# Nanobody variants against acyl-homoserine-lactone synthase

Target, acyl-homoserine-lactone synthase from Pseudomonadota: MQVITGPAEVLPNNLYAKVAGYRHQVFVEQLGWALHTENGMESDQFDRADTVYVVAQDDNGHISGCARLLPTSRPYLLGEIFPQLLNGLAPPCSPEVWELSRFAAVDLNGQAKMPGQFSSSGARKLLEESVACAVSHGAKRLITVSPIGVERLLSRSEYHAHRAGPPMIIGGHPIFACWIDLD

Starting nanobody, numbered sequentially along the chain: EVQLLESGGGEVQPGGSLRLSCAASGFTISDYGMSWYRQAPGKQREWVSTISISGGTNYAESVKGRFTISRDNAKNTLYLQMSSLRAEDTAVYYCAKSPGPPFATFILSDGLHYWGQGTLVTVKP

In silico complex, binder last:
């Protein structure tokens, strides 16, 4: 697994377009989420010039995972769309806090005989690389909007994860804002 | 409590057809992505098909044109119509409720899915 990080403009060889296609395959096609798509690509208003991507590739150059990092000093998903998850606290706005979103480690190349559409070892490596990337940008904490249960999965990866507010039902779904401490 | 009860599996000759059903309770299936996965002996579980919240359908390449996913929202039931079955389709088939929500953005693994107990499909040699 090779990992490349950076804004879309510094990613090589159409890699951002491949990331958007990968996001479509995982979140829209496999998970059935009703996200905006165009031409088999999934993106939103937070995919912009200062967005930092973490892209994992297998030995054949196919994407095997992705993550998105957004500085909280600029608009981000939790602050703009789901501030109610913070239970009345102001959304973070700090160079030391980054938002992690669009995180998936699904090996789509395994359609033949390969096991595991979601790989726990691949997800762990992608999270480690995402944390390292965020730390390199000055982050001391990550924040996410996540389904209930993500904090248990993070504990297995030895990260200190905790709720930033109580879970809420939004659009019929229980979700919460989750802190991930990086030190 | 979320429950998913699969039925309709059995033995079938190559080229045959089966229809799998998944009765859901404890949630409304139209509020979630609903999927079929399968697990062949000695292999990890693989994605087969999903019907999205909006009703769009998607299929793994190995089953496109042979399998059709559908749902009956009034009966809260998911279906998989399988045709032109092959030996490599032999597996335990699982109904799955995908994790919500359509705007949650952090997925570590498929451990957040809810699963049924599975129904065995055997395609005879």
């Amino acid at each position: 697994m090779q990992v490349i990080t950076g804004p879309a403009e510094v990613l090589p060889n159409n890699l951002y377009a491949k990331v958007a296609g990968y996001r479509h395959q995982v979140f829209v096609e496999q998970l059935g989420w009703a996200l905006h798509t165009e031409n088999g690509m999934e993106s939103d208003q937070f995919d912009r010039a200062d967005t930092v991507y973490v892209v994992a590739q297998d030995d054949n150059g196919h994407i095997s995972g992705c993550a998105r990092l957004l500085p909280t000093s600029r608009p981000y998903l939790l602050g703009e769309i789901f501030p109610q998850l913070l239970n009345g606290l102001a959304p973070p706005c700090s160079p030391e806090v980054w938002e992690l979103s669009r995180f998936a480690a699904v090996d789509l190349n395994g359609q033949a005989k390969m096991p595991g559409q979601f790989s726990s070892s691949g997800a762990r490596k992608l999270l480690e690389e995402s944390v390292a990337c965020a730390v390199s940008h000055g982050a001391k904490r990550l924040i996410t909007v996540s389904p209930i249960g993500v904090e248990r999965l993070l504990s297995r990866s030895e990260y200190h994860a905790h709720r930033a507010g109580p879970p809420m039902i939004i659009g019929g779904h229980p979700i919460f804002a989750c802190w991930i401490d990086l030190d | 409590e979320v429950q998913l009860l699969e039925s309709g599996g059995g033995e079938v000759q190559p080229g045959g057809s089966l229809r799998l059903s998944c009765a859901a309770s404890g949630f409304t299936i139209s509020d979630y992505g609903m999927s079929w996965y399968r697990q062949a002996p000695g292999k990890q579980r693989e994605w087969v098909s999903t019907i999205s919240i909006s009703g769009g359908t998607n299929y793994a390449e190995s089953v496109k044109g042979r399998f059709t996913i559908s749902r009956d929202n009034a009966k809260n039931t998911l279906y998989l119509q399988m045709s032109s079955l092959r030996a490599e389709d032999t597996a335990v088939y699982y109904c799955a409720k995908s994790p919500g929500p359509p705007f949650a953005t952090f997925i570590l693994s498929d451990g957040l899915h809810y699963w049924g107990q599975g129904t065995l499909v055997t395609v005879k040699p």

All structures and effects described here come from computation, not from experiment.

Step 1. The binder takes asparagine in place of Asp31 in CDR1 and leucine in place of Asp110 in CDR3. The Asp31 backbone hydrogen-bonds to target His173, and Asp110 lies against target Phe118. The modelled interaction gets stronger, and this variant becomes the baseline. Both contacts persist. Leucine probably suits an aromatic neighbour better than a carboxylate does, although neither swap is tested alone.

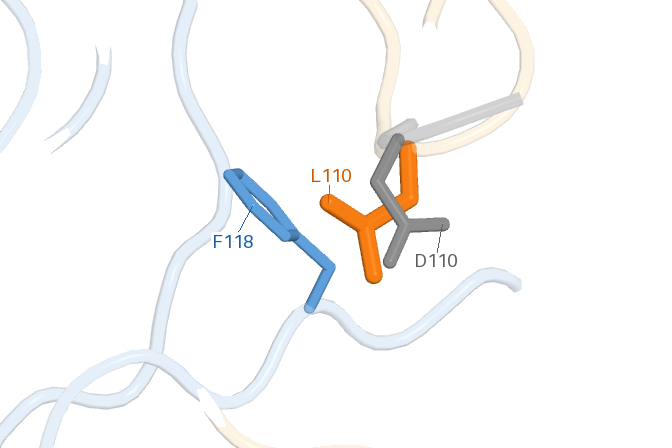
Leucine in place of Asp110 beside target Phe118, with the old side chain gray, the new one orange and the target blue. In every panel, a dashed line is a polar contact in that particular model; the discussion ignores those that don't recur across predictions.

Step 2. Asparagine goes in place of CDR3 Pro99, whose backbone hydrogen-bonds to target Trp33. The swap is predicted to be helpful and is kept. Asn99 has no steady partner, but the binder shifts, and its Trp47 and Thr50 move their contacts from target Gln30 to Glu29. Removing proline's backbone constraint may let the nanobody settle more favorably.

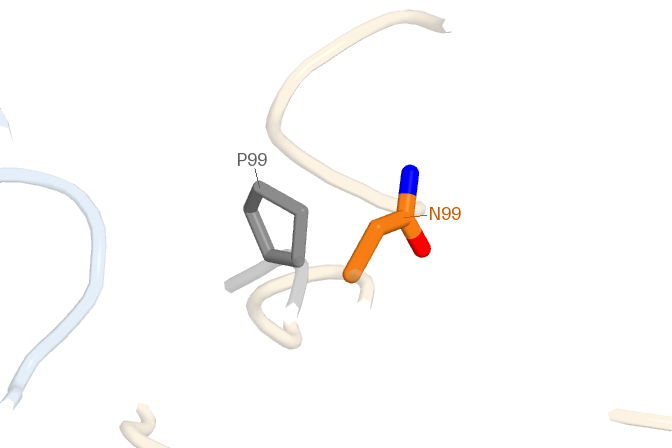
Asparagine in place of Pro99, with the old binder laid onto the new pose.

Step 3. CDR3 receives asparagine in place of both Ser109 and Gly111. Both old residues graze target Phe118, and Ser109 also brushes Leu153. The modelled interaction strengthens, so the pair joins the baseline. The new contacts are also faint: Asn109 with target Ser120 and Leu153, and Asn111 with Gln117. The benefit may be indirect, since binder Gln44 gains a hydrogen bond to the backbone of target Ala112 and binder Phe106 reaches target Thr144.

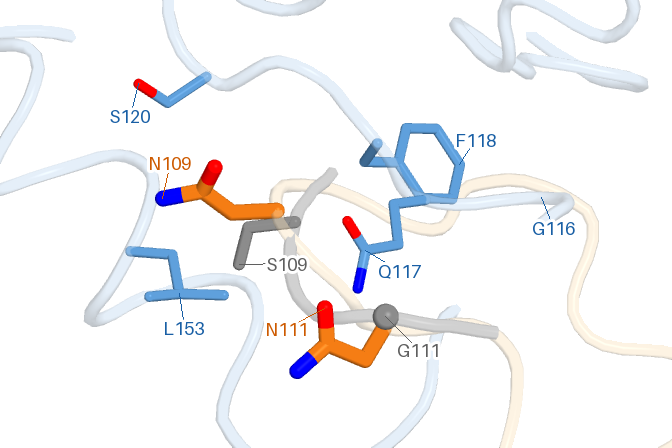
Asparagines in place of Ser109 and Gly111, near target Gln117, Phe118, Ser120 and Leu153.

Step 4. The CDR3 swaps are aspartate in place of Gly100 and glycine in place of Pro101. Gly100 only skims target His173, while Pro101 rests against Pro147, His173 and Ile175. The modelled interaction gets much weaker, and the baseline stands. Gly101 makes backbone hydrogen bonds to target Trp33 and His173 but loses the ring's packing, and Asp100 adds only light contact. Lost packing, extra flexibility or the new charge could each contribute.

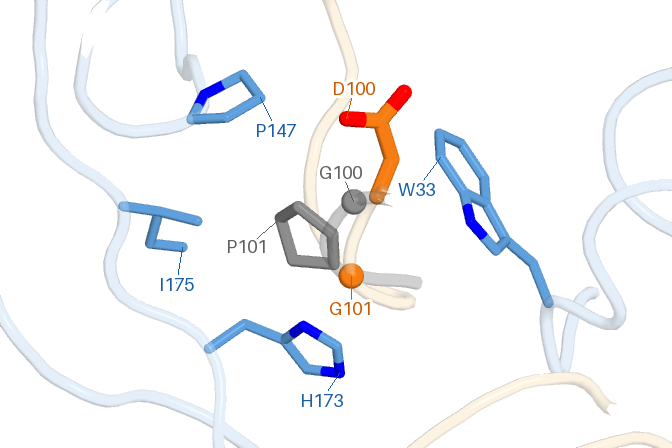
Aspartate in place of Gly100 and glycine in place of Pro101, with target Trp33, Pro147, His173 and Ile175.

Step 5. CDR3 takes tyrosine in place of Phe106 and valine in place of Ile107. Phe106 sits in a largely hydrophobic pocket of target Leu100, Phe103, Leu127, Thr144, Val150 and Leu154, and Ile107 touches target Trp33. The pair is predicted to be very harmful and is dropped. The binder cannot be placed reliably, so no new contacts can be read. A hydroxyl in that pocket is one possible cause.

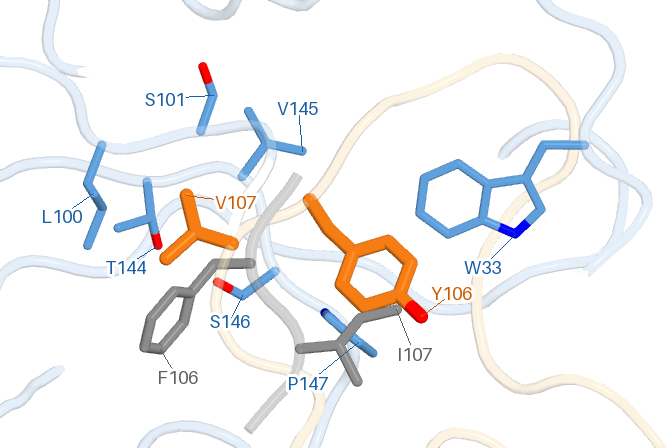
Tyrosine in place of Phe106 and valine in place of Ile107, with target Trp33, Leu100 and Thr144 to Pro147.

Step 6. Tyrosine goes in place of Phe106 alone. Besides filling its pocket, Phe106 shares a backbone hydrogen bond with target Val145. The modelled interaction becomes far weaker, and phenylalanine stays. Tyr106 loses both pocket and bond and lies against target Pro147, while binder Ile107 moves onto target Leu100 and Leu127. One added hydroxyl is enough to do this, probably because it is costly to bury among nonpolar side chains.

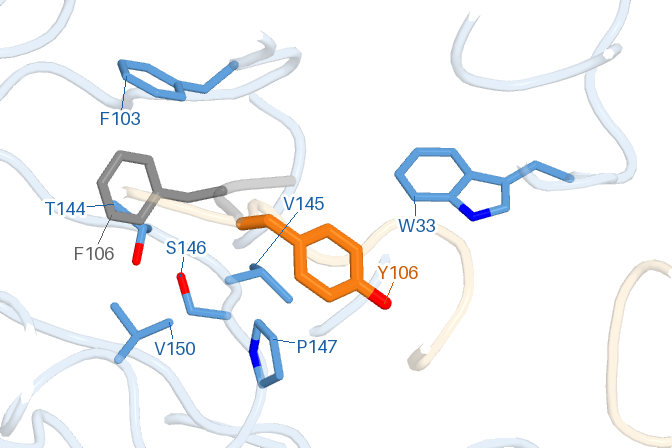
Tyrosine in place of Phe106, near target Phe103, Thr144, Val145, Pro147 and Val150.

Step 7. The binder receives lysine in place of Ser35 in CDR1 and histidine in place of Phe103 in CDR3. Ser35 lightly touches target Glu29 and Gln30, and binder Phe103 nestles against target Phe82, Ile170 and Ile175. The predicted effect is very harmful, so neither swap is kept. No dependable pose emerges. Histidine may be too polar for that patch, or lysine too long for its site.

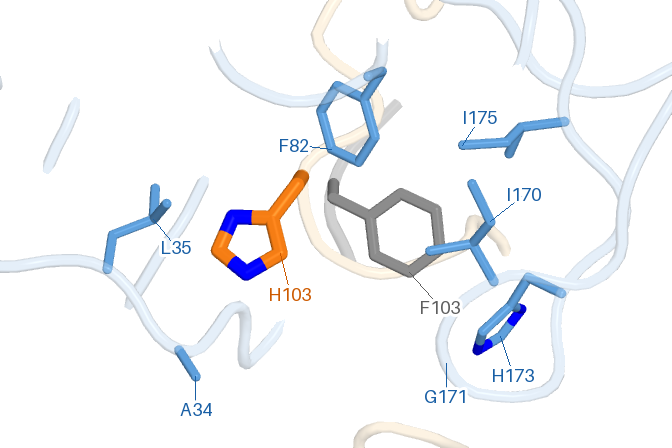
Histidine in place of binder Phe103, with target Phe82, Ile170 and Ile175.

Step 8. Alanine is tried in place of CDR2 Ser52, which lies against target Gly32. The modelled interaction gets weaker, and serine remains. Ala52 still touches Gly32. Elsewhere, binder Gln44 loses its bond to target Ala112 while binder Leu110 gains one to Phe118. The serine hydroxyl may matter, but the contacts do not show why.

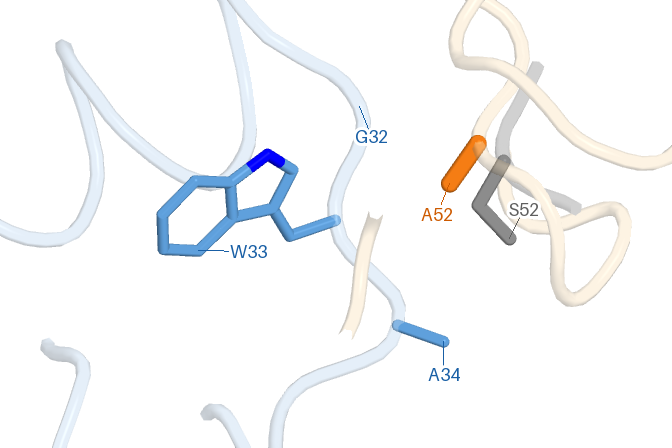
Alanine in place of Ser52, beside target Gly32, Trp33 and Ala34.

Step 9. CDR3 takes lysine in place of Thr105 and phenylalanine in place of Asn111. Thr105 touches target Leu77, Ser101 and Val145 and makes backbone hydrogen bonds with target Arg102, Phe103 and Val145, whereas Asn111 just reaches Gln117. The modelled interaction weakens sharply, and both swaps are discarded. The variant has no trustworthy pose. A long, charged lysine may not fit threonine's enclosed site, though Phe111 could share the blame.

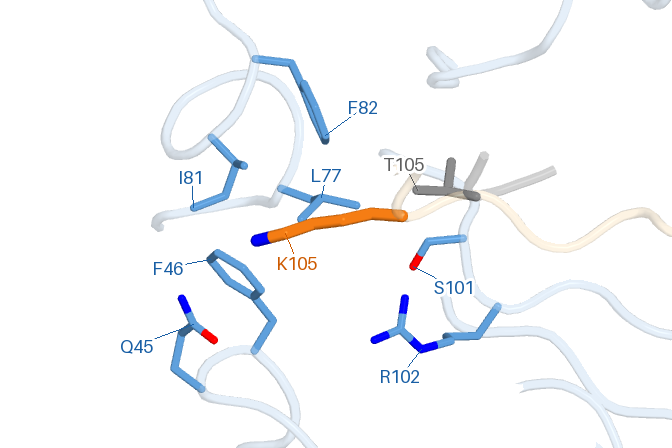
Lysine in place of Thr105, laid onto the earlier pose near target Leu77, Phe82, Ser101 and Arg102.

Step 10. Tyrosine goes in place of CDR3 Leu112, which is surrounded by target Gln30, Leu31, Val106, Gly116 and Phe118. This is predicted to be very harmful, leaving the baseline unchanged. Tyr112 keeps most of those neighbours, trading Gln30 for Val26. It makes no hydrogen bond to the target, so a buried, unpaired hydroxyl may be the cost.

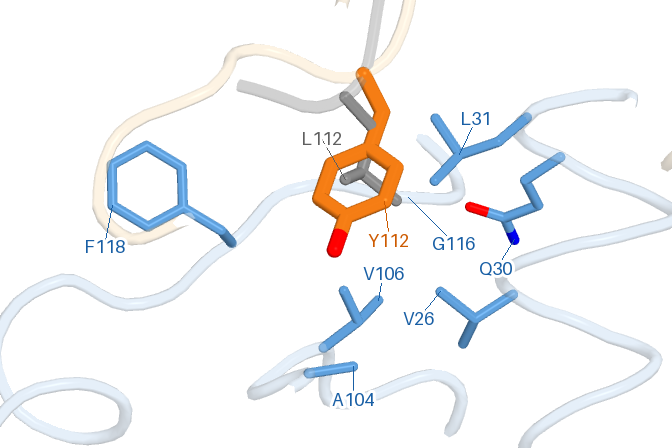
Tyrosine in place of Leu112, among target Val26, Gln30, Leu31, Val106 and Phe118.

Step 11. The swap is phenylalanine in place of CDR3 His113, which leans on target Gln30 and hydrogen-bonds to its backbone. It is predicted to be harmless, with no real gain, and is not carried forward. Phe113 loses the bond but touches target Leu31, Pro115 and Gly116 as well as Gln30. Broader packing plausibly offsets the lost polar contact.

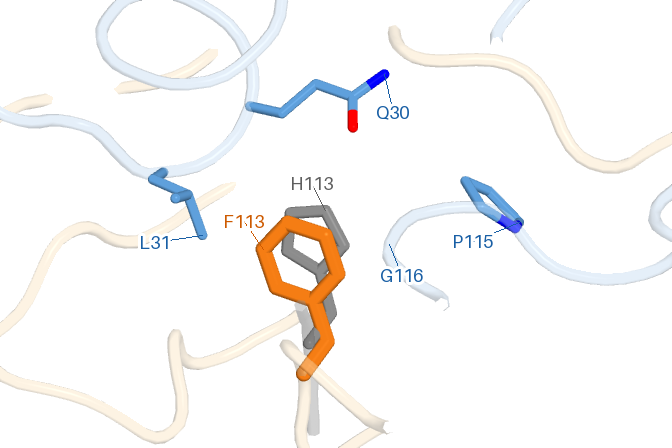
Phenylalanine in place of His113, with target Gln30, Leu31, Pro115 and Gly116.

Step 12. Phenylalanine goes in place of Leu112, in the site lined by target Gln30, Leu31, Val106, Gly116 and Phe118. The modelled interaction gets stronger, making this the new baseline. Phe112 retains all those neighbours, reaches target Val26 and forms a backbone hydrogen bond with Gly116. The ring appears to fill the site better, which suggests that tyrosine's problem in step 10 is its hydroxyl.

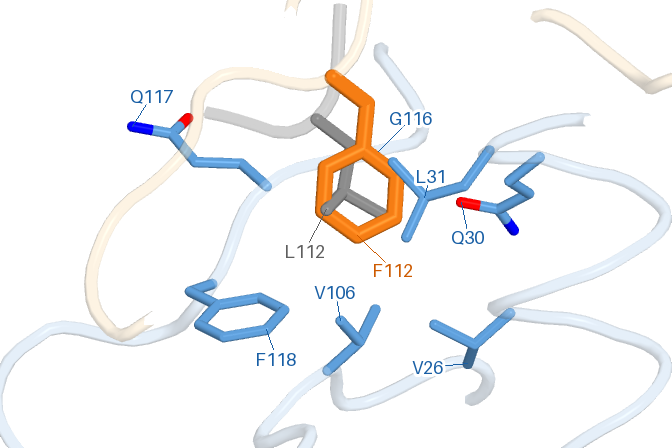
Phenylalanine in place of Leu112, among target Val26, Leu31, Val106, Gly116 and Phe118.

Step 13. CDR3 receives tyrosine in place of Phe103 and aspartate in place of Asn109. Binder Phe103 contacts target Phe82, Ile170 and Ile175 and bonds to Trp33 through its backbone, while Asn109 grazes target Phe118 and Leu153. A much weaker modelled interaction follows, and the pair is dropped. Tyr103 trades Ile175 for Gly171 and loses the Trp33 bond, and Asp109 stays peripheral. The hydroxyl may displace the ring, but the added charge cannot be ruled out.

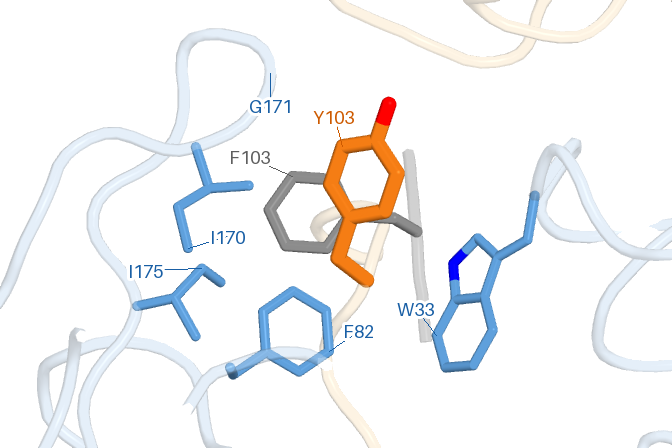
Tyrosine in place of binder Phe103, near target Trp33, Phe82, Ile170, Gly171 and Ile175.

Step 14. Phenylalanine is tried in place of Ser52, which in this baseline touches target Ala34. The swap is predicted to be very harmful and is not kept. The model finds no convincing placement for the binder. There is probably too little room for a ring against this target loop.

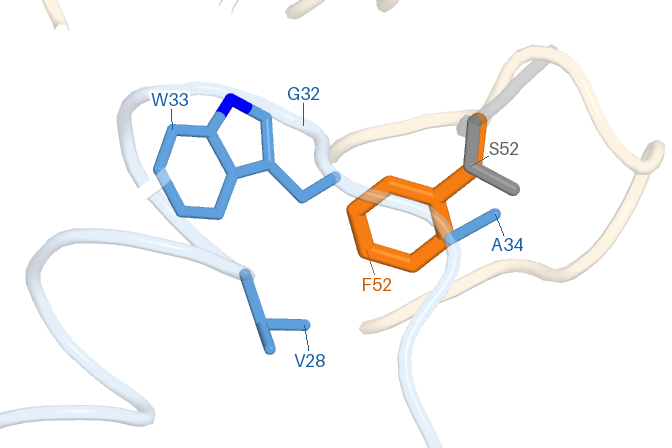
Phenylalanine in place of Ser52, laid onto the earlier pose beside target Val28, Gly32, Trp33 and Ala34.

Step 15. CDR3 takes leucine in place of Pro101 and glutamine in place of Phe106. Pro101 meets target Pro147, His173 and Ile175, and Phe106 meets target Leu100, Phe103, Thr144 and Val150. The modelled interaction gets far weaker, so the baseline holds. The pose is too uncertain to give contacts. A penalty for polar glutamine in the pocket would agree with step 6, though losing the rigid proline may also count.

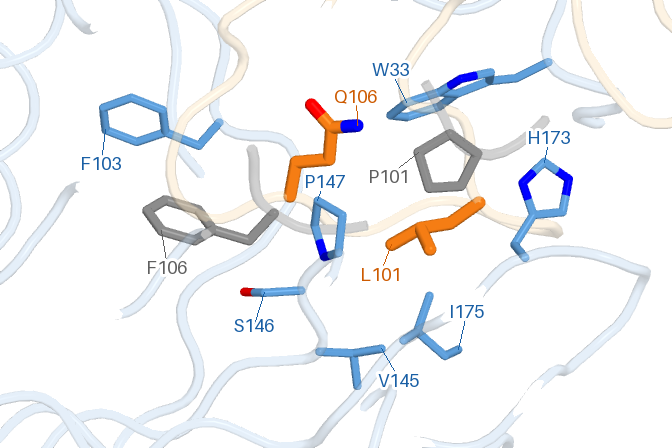
Leucine in place of Pro101 and glutamine in place of Phe106, with target Phe103, Pro147, His173 and Ile175.

Step 16. Threonine goes in place of His113, which still touches target Gln30 and bonds to its backbone. The change is predicted to be very harmful, and histidine stays. Thr113 scarcely reaches target Gln30 and Gly116, and binder Gln44 loses contact with target Ala112 and Lys113. Unlike phenylalanine, threonine seems too short to make up for the lost bond by packing.

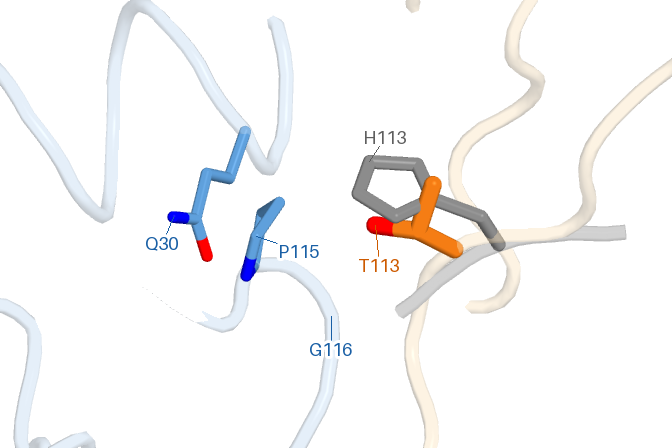
Threonine in place of His113, near target Gln30, Pro115 and Gly116.

The best design is the baseline from step 12, carrying Asn31, Asn99, Asn109, Leu110, Asn111 and Phe112. Its modelled interaction is much stronger than that of the starting nanobody, and its interface is predicted with confidence.

Final nanobody: EVQLLESGGGEVQPGGSLRLSCAASGFTISNYGMSWYRQAPGKQREWVSTISISGGTNYAESVKGRFTISRDNAKNTLYLQMSSLRAEDTAVYYCAKSNGPPFATFILNLNFHYWGQGTLVTVKP

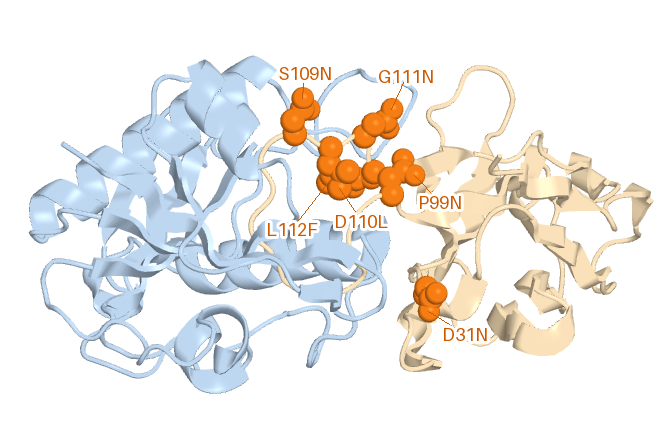
The final complex, with the target pale blue, the binder pale orange and side chains that differ from the start as orange spheres.

For this target, the predictions favor a CDR3 that sets nonpolar rings into hydrophobic sites. Binder Phe106 sits among target Leu100, Phe103 and Val150, binder Phe112 among target Val26, Leu31, Val106 and Phe118, and binder Phe103 against target Phe82, Ile170 and Ile175. Binder Ile107 and Leu108 extend this packing, while framework Tyr37, Gln44, Arg45 and Trp115 meet the target loop from Gly110 to Pro115.

Elsewhere on the binder, the predictions favor a small serine at 52, histidine or phenylalanine at 113, and asparagine over proline at 99. Pro101, Phe103, Thr105, Leu110 and the asparagines at 31, 109 and 111 also look worth keeping, though that evidence comes from paired swaps. The clearest things to avoid are a tyrosine hydroxyl at 106 or 112, a bulky ring at 52, and a short side chain such as threonine at 113.